# Design review of a minibinder against a bacterial GCN5-related N-acetyltransferase

The target was a bacterial GCN5-related N-acetyltransferase.

Target sequence: MKSANIKIQNLCDYPEHIQTVAKRYRKVFFKDSVDNMYNTIYCIQHACQKNKIPQTLIVFYDEIPVGTAAIWNCDIAYRQDLSPRLANVFVLPEYRHLGIGTMLQKEVFKRAKKLGYKKIYLYSKLEWYYEKTWWKFKEMIPVNKKEFERIYEHNL

Starting binder sequence: MSKKKVSLEDLPEDLQELLRKVFKEEFSELTEEELEDAIAEVYMDPGAVGGSGMGGPSSSKMSEKEIKQDFLKDVIDLLKEIAKKKKKK

A model of the two together, with the target as the first chain:
């Protein structure tokens, strides 16, 4: 397990870091998005609930924000039963190989369970990546004419 | 932690080919067990998972190609760390 100098917190208590998180989201997850930075910041501001989802977590290494994870609502309009979801896990490349990604996922599971959820979901196009971890393949669903998502689940 | 240890053979064929080539050419001092350990560690401690627009366009997520490239880089970086530790022994 990693040292005590790694802390996972709720981003709602650290609004000064929302711009940093938005910038990283846009670089990694939203880089082809037509949305602007204002829309990304606005989205994150409203995904920082304290006692319910959506929640956004931030991890600090020696007071440096080095990663995120999210416990958000489903964003597939016709499958709103697939909530909550784990989303937007990201660890700065310089801070990888320290178990932080594992710690983030475990913290998401802990918080989702405390909120009363029995299951949590993960959406991905990847076939090969998640089934040897905590994730169990549930189904494929179409998300538009050409694209599918694989739905993975984890019991809490 | 979780289930069975991930091996090289669990990866897509194109990723298997790239890793075997890089490993043979640049990490001859390492064993196949060390390669397998690095793969398993990166798999269990991912640097990026998911992605989702909040109702945004379908292009707002990492592509499979980008995720494969990120995974490959993480494995290579970890192999470099292991190789450095071996030189100090």
């Amino acid at each position: 397990m990693k040292s005590a100098n790694i802390k996972i917190q709720n981003l709602c208590d650290y609004p000064e870091h929302i711009q940093t998180v938005a910038k990283r989201y846009r670089k990694v997850f939203f880089k082809d998005s037509v949305d602007n930075m204002y829309n990304t910041i606005y989205c994150i501001q409203h995904a920082c609930q304290k006692n319910k989802i959506p929640q956004t977590l931030i991890v600090f290494y020696d007071e440096i924000p080095v990663g995120t994870a999210a416990i958000w609502n489903c964003d597939i309009a016709y499958r709103q039963d697939l909530s909550p979801r784990l989303a937007n896990v990201f660890v700065l490349p310089e801070y990888r190989h320290l178990g932080i990604g594992t710690m983030l996922q475990k913290e998401v599971f802990k918080r989702a369970k405390k909120l009363g959820y029995k299951k949590i979901y993960l959406y991905s196009k990847l076939e090969w990546y998640y089934e040897k971890t905590w994730w169990k393949f549930k189904e494929m669903i179409p998300v538009n004419k050409k694209e599918f998502e694989r739905i993975y689940e984890h019991n809490l | 932690m979780s289930k069975k240890k991930v091996s090289l053979e669990d990866l897509p064929e194109d990723l298997q080919e790239l890793l075997r080539k890089v490993f043979k050419e640049e990490f001859s001092e390492l064993t196949e067990e060390e390669l397998e350990d690095a793969i398993a560690e990166v798999y269990m401690d991912p640097g990026a998972v998911g992605g989702s627009g909040m109702g945004g366009p379908s292009s707002s997520k990492m592509s499979e190609k980008e995720i494969k490239q990120d995974f490959l880089k993480d494995v290579i970086d970890l192999l470099k760390e292991i190789a450095k530790k071996k030189k100090k022994k």

Every structure and outcome here reflects a computed view of the interface, not a laboratory measurement.

Round 1. With isoleucine in place of Ala48, the binder was predicted to outperform the starting design. In a binder loop, alanine had only grazed the target's Val89 and Phe90, whereas isoleucine packed against Phe90. Covering that ring with a larger hydrophobic side chain probably outweighed the hydrogen bonds lost nearby. Ile48 was carried forward.

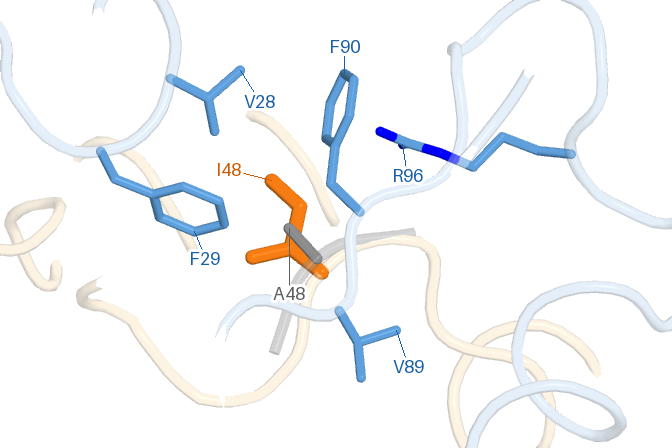
Isoleucine (orange) in place of Ala48 (gray), with target residues Val28, Phe29, Val89, Phe90 and Arg96 in blue. In every panel, a dashed line is a polar contact in that particular model; the discussion ignores those that don't recur across predictions.

Round 2. All told, the variant with alanine in place of both Pro46 and Gly53, leucine in place of Glu64 and glutamine in place of Glu66 was predicted to bind more weakly than the best design so far. The binder's third helix lost Glu64's hydrogen bond to target Trp128 and Glu66's salt bridge to target Lys31. Those losses may have mattered, though the alanines could also have altered the loop's shape.

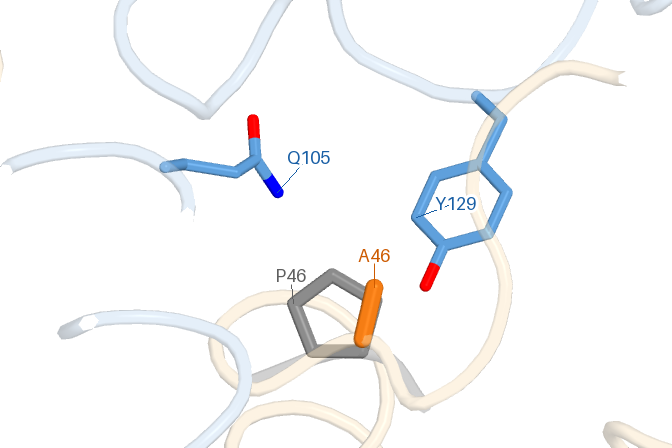
Alanine in place of Pro46, with target Gln105 and Tyr129.

Round 3. The variant with histidine in place of Pro57, tryptophan in place of Met62, tyrosine in place of Asp70 and asparagine in place of Asp77 was a weaker predicted binder than the best design so far. The loop tryptophan added packing on target Phe29, but the third helix gave up Asp70's salt bridge to target Arg96, a plausible cost.

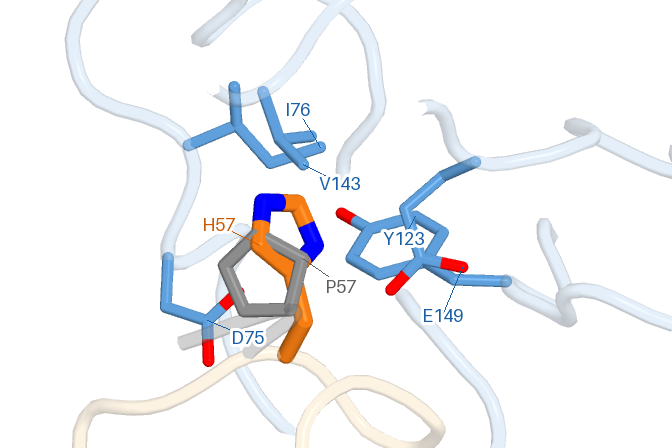
Histidine in place of Pro57, with target Asp75, Ile76 and Val143.

Round 4. For phenylalanine in place of Met54, the computed call was no real difference. Both hydrophobic side chains lay against target Cys43 and Trp72 from this loop position, so the ring apparently added little. Met54 stayed.

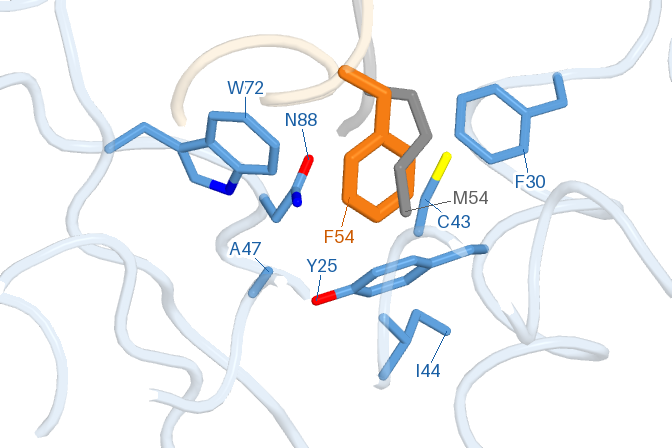
Phenylalanine in place of Met54, with target Phe30, Cys43, Ile44 and Trp72.

Round 5. The binder with glutamate in place of Lys4, leucine in place of Val49, threonine in place of Ile67 and tryptophan in place of Lys68 was expected to bind less avidly than the best design so far. In the loop, leucine reached target Gln105 and Trp128 but lost valine's packing on target Tyr130 and its backbone hydrogen bond with target Asn88. Binder Leu11 and Leu15 also came off Trp128, so no single cause stood out.

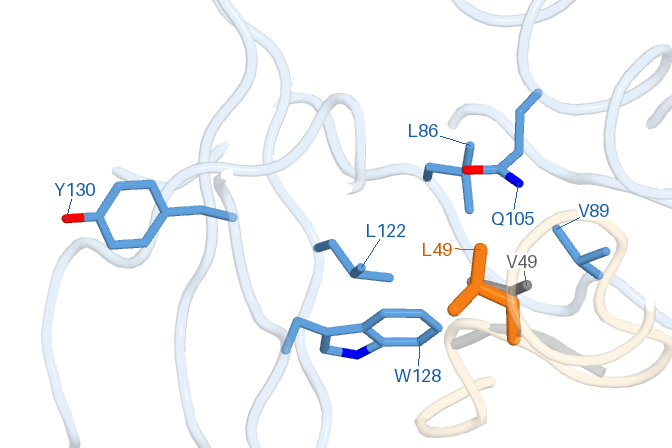
Leucine in place of Val49, with target Leu86, Val89, Gln105, Trp128 and Tyr130.

Round 6. Glutamate in place of Phe71, against the best design so far, gave far weaker predicted binding. From the third helix, phenylalanine had rested on target Trp128 and Tyr129, which glutamate scarcely reached. Binder Leu15 lost its hold on Trp128 too. This lone substitution suggested that the aromatic patch needed hydrophobic cover and suited a charge poorly.

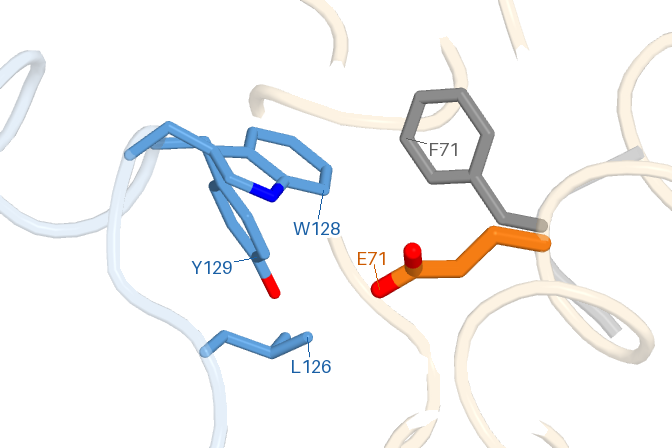
Glutamate in place of Phe71, with target Leu126, Trp128 and Tyr129.

Round 7. With glutamate in place of Val6, isoleucine in place of Pro57, glycine in place of Glu66 and valine in place of Leu78, the binder was predicted to underperform the best design so far. Isoleucine gained packing on target Val143, but position 6 loosened from target Lys132 and the salt bridge to target Lys31 vanished. Glycine may also have destabilized the third helix.

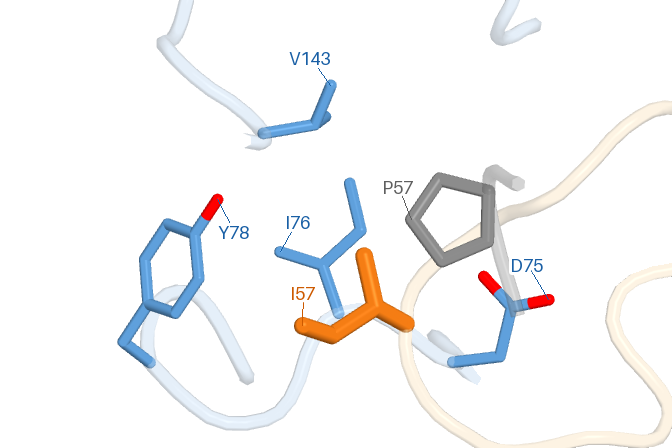
Isoleucine in place of Pro57, the old binder laid onto the new pose, with target Asp75, Ile76, Tyr78 and Val143.

Round 8. All told, the variant with threonine in place of Val22, leucine in place of Val49, alanine in place of Asp70 and glutamine in place of Lys89 was modelled as binding more weakly. Binder positions 22 and 89 made no lasting target contact. Leu49 again lacked the backbone bond to target Asn88, and alanine could not pair with target Arg96. Either loss could have contributed.

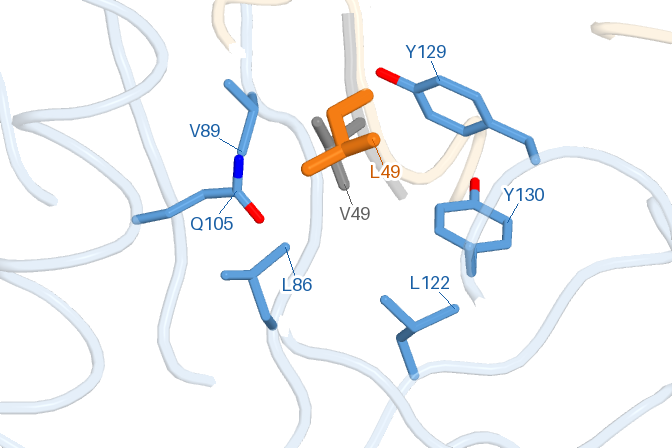
Leucine in place of Val49, with target Val89, Gln105, Tyr129 and Tyr130.

Round 9. The variant with proline in place of both Lys4 and Gly50, isoleucine in place of Val49 and phenylalanine in place of Met54 was a stronger predicted binder than the best design so far. Ile49 kept valine's packing and its backbone bonds with target Asn88 and Val89, and added target Gln105. Unlike leucine, isoleucine shares valine's beta branching, which probably suited this strand-like pairing. Pro50 settled against target Phe29, Phe54 extended its contacts to target Phe30 and Ile44, and Pro4 remained peripheral. Phe54 alone had been neutral, so the gain presumably needed at least one of the other substitutions. All four were carried forward.

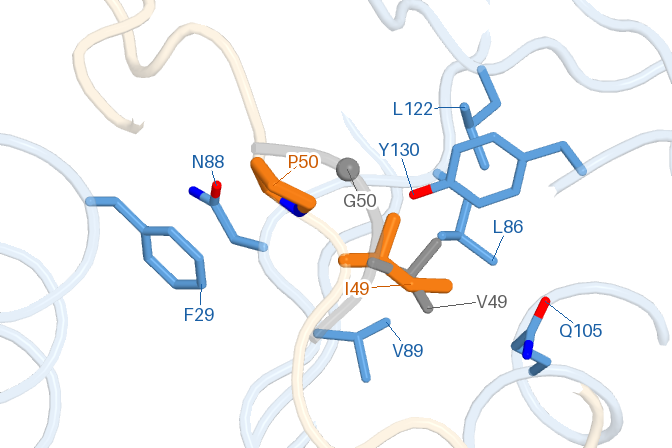
Isoleucine in place of Val49 and proline in place of Gly50, with target Phe29, Asn88, Val89 and Gln105.

Round 10. For leucine in place of Lys3, the computed call was about level with the new best design so far. Neither side chain, near the binder's amino terminus, engaged the target consistently, and Lys3 stayed.

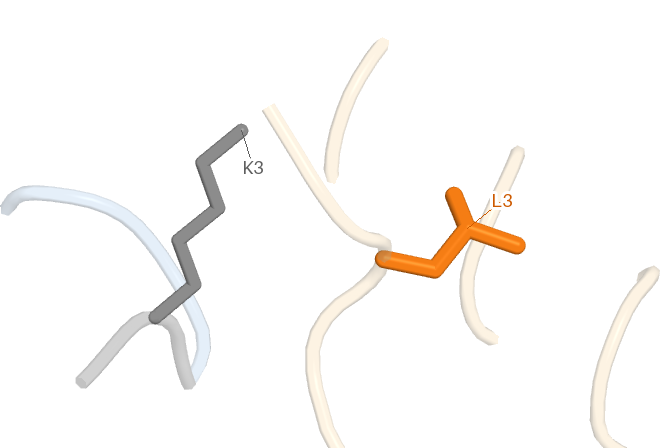
Leucine in place of Lys3, the old binder laid onto the new pose, with no target residue close enough to draw.

Round 11. The binder with serine in place of Lys61 was expected to bind about as avidly as the best design so far. The loop lysine had leaned on target Phe30 and Lys31, while serine only brushed target Phe29, so that packing seemed dispensable. The substitution was not kept.

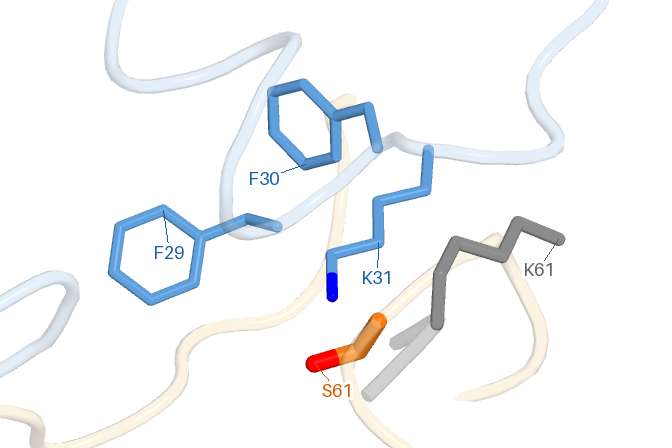
Serine in place of Lys61, with target Phe29, Phe30 and Lys31.

Round 12. Serine in place of Glu29, against the best design so far, was predicted to be roughly equivalent. This binder loop position had no persistent target contact with either residue, and glutamate stayed.

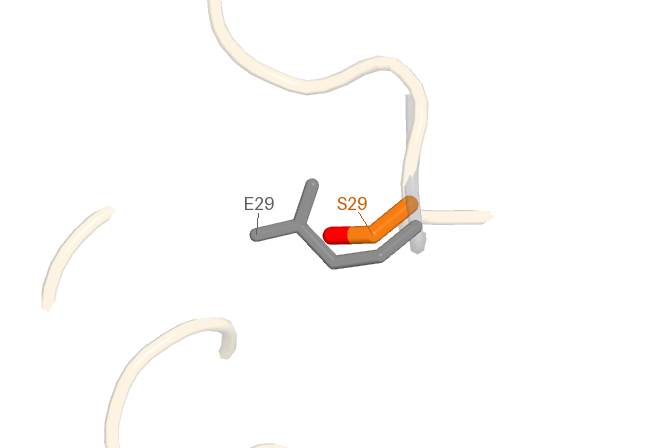
Serine in place of Glu29, with no target residue near enough to show.

Round 13. With tryptophan in place of Ile67, the binder was predicted to fall far short of the best design so far. Isoleucine, in the third helix, had packed on target Leu126, and tryptophan added target Trp128 and Tyr129. However, binder Val42 lost its backbone hydrogen bond to Tyr129, and binder Met44 left target Thr133 and Trp134. The bulky ring may have won its contacts by unseating the second helix.

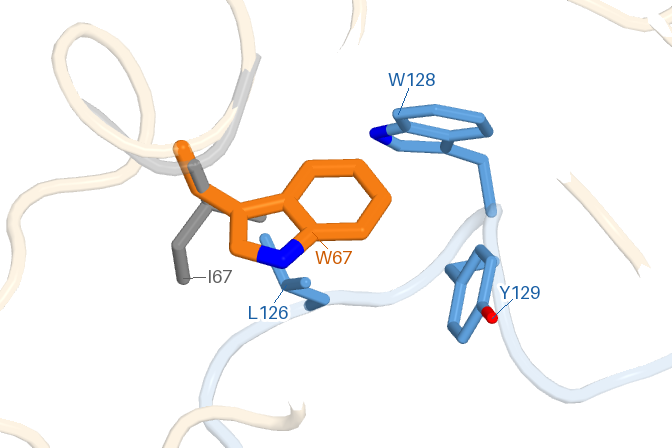
Tryptophan in place of Ile67, with target Leu126, Trp128 and Tyr129.

Round 14. All told, the variant with aspartate in place of Pro4, leucine in place of Asp45, isoleucine in place of Met62 and asparagine in place of Asp77 was predicted to bind far more weakly. It could not be placed reliably on the target, so its new contacts were unknown. In the binder loop, Asp45 had hydrogen-bonded to the target backbone from Leu98 to Thr102, at the start of a helix. Exposed amides at such sites suit a carboxylate, making its removal the likeliest cause.

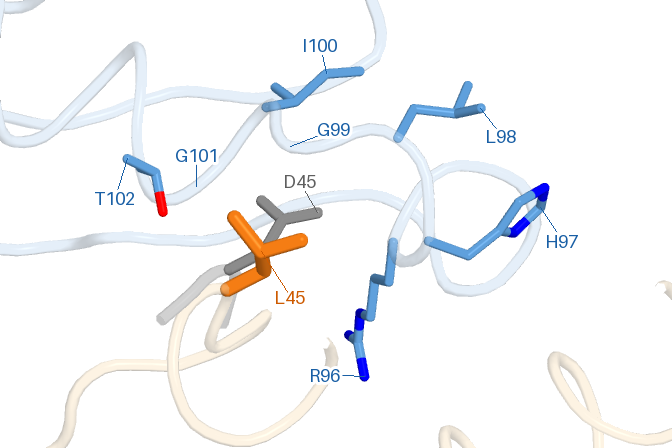
Leucine in place of Asp45, with target Arg96 through Thr102.

Round 15. The variant with isoleucine in place of Leu15, arginine in place of Asp45, leucine in place of Pro57 and glutamine in place of Glu81 was a far weaker predicted binder. Again no dependable bound arrangement emerged. A long, positive side chain would fit the aspartate's site poorly, although Leu15's packing on target Trp128 and Pro57's on target Asp75, Ile76 and Val143 were also at stake.

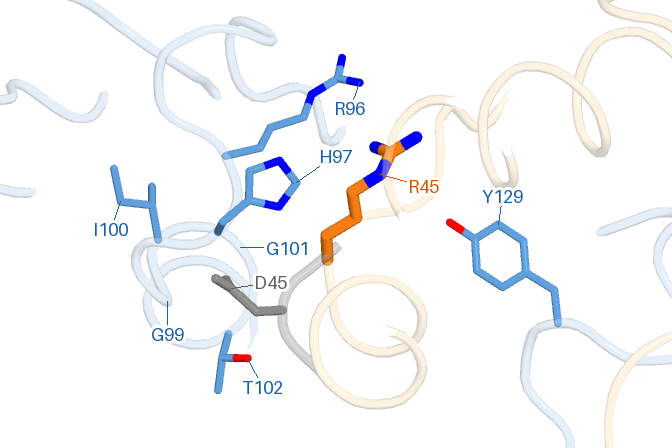
Arginine in place of Asp45, with target Arg96, His97 and Gly99 through Thr102.

Round 16. For alanine in place of Val6, tyrosine in place of Asp10, methionine in place of Phe54 and glycine in place of Asp74, the computed call was far worse. Asp10's salt bridge to target Lys132 disappeared, as did Asp74's salt bridge to target Arg96 and hydrogen bond to target His97. Binder Ile49 also lost its backbone bond with target Asn88. Methionine still packed extensively, so the polar losses seemed the likelier explanation.

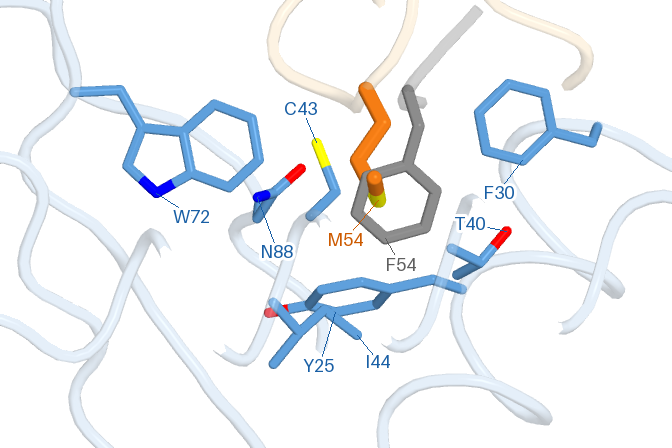
Methionine in place of Phe54, the old binder laid onto the new pose, with target Tyr25, Phe30, Cys43 and Trp72.

Round 17. The binder with glutamate in place of Asp10, glycine in place of Pro46, tyrosine in place of Phe54 and glutamine in place of Asp74 was expected to bind far less avidly than the best design so far. Glutamate preserved the salt bridge to target Lys132, but neutral glutamine lost the one to target Arg96. Binder Ile49 slipped from target Leu86, Asn88 and Leu122, perhaps because the flexible glycine or larger tyrosine shifted the loop.

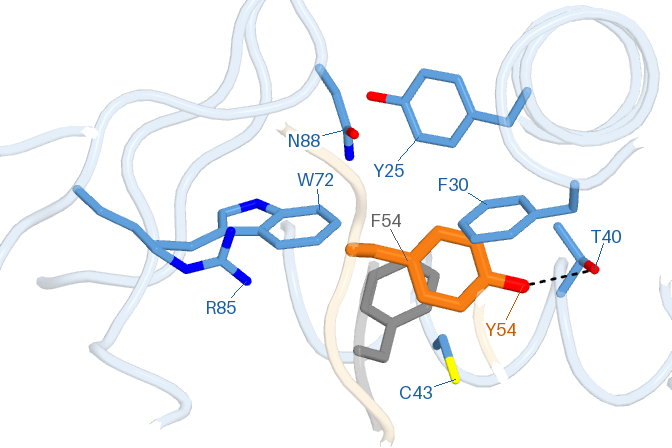
Tyrosine in place of Phe54, with target Tyr25, Phe30, Cys43, Trp72 and Asn88.

The best design overall came from round 9 and carried Pro4, Ile48, Ile49, Pro50 and Phe54. It was predicted to bind far better than the starting design, with a confidently modelled interface.

Final binder sequence: MSKPKVSLEDLPEDLQELLRKVFKEEFSELTEEELEDAIAEVYMDPGIIPGSGFGGPSSSKMSEKEIKQDFLKDVIDLLKEIAKKKKKK

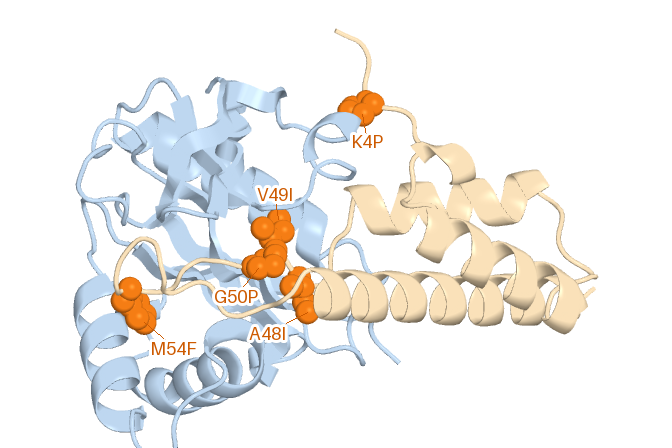
The final complex, with the target pale blue, the binder pale orange and side chains that differ from the start as orange spheres.

The predictions favored a binder loop with aspartate at 45 against the target's Leu98 to Thr102 backbone, isoleucine at 48 on target Phe90, and a beta-branched residue at 49 pairing with target Asn88 and Val89. Binder Pro50 and Phe54 belonged to the best combination, though neither was shown to help alone. In the third helix, the predictions favored phenylalanine at 71 over target Trp128 and Tyr129, and a moderately sized hydrophobic residue at 67. They also favored acidic binder residues at 10 for target Lys132, at 66 for target Lys31, and at 70 and 74 for target Arg96, though the evidence for these, as for positions 45 and 49, came from combined substitutions. Binder positions 3, 29 and 61 tolerated the changes tried. The clearest things to avoid were glutamate at 71 and tryptophan at 67, followed by replacing Asp45, putting leucine at 49 and removing the salt bridges.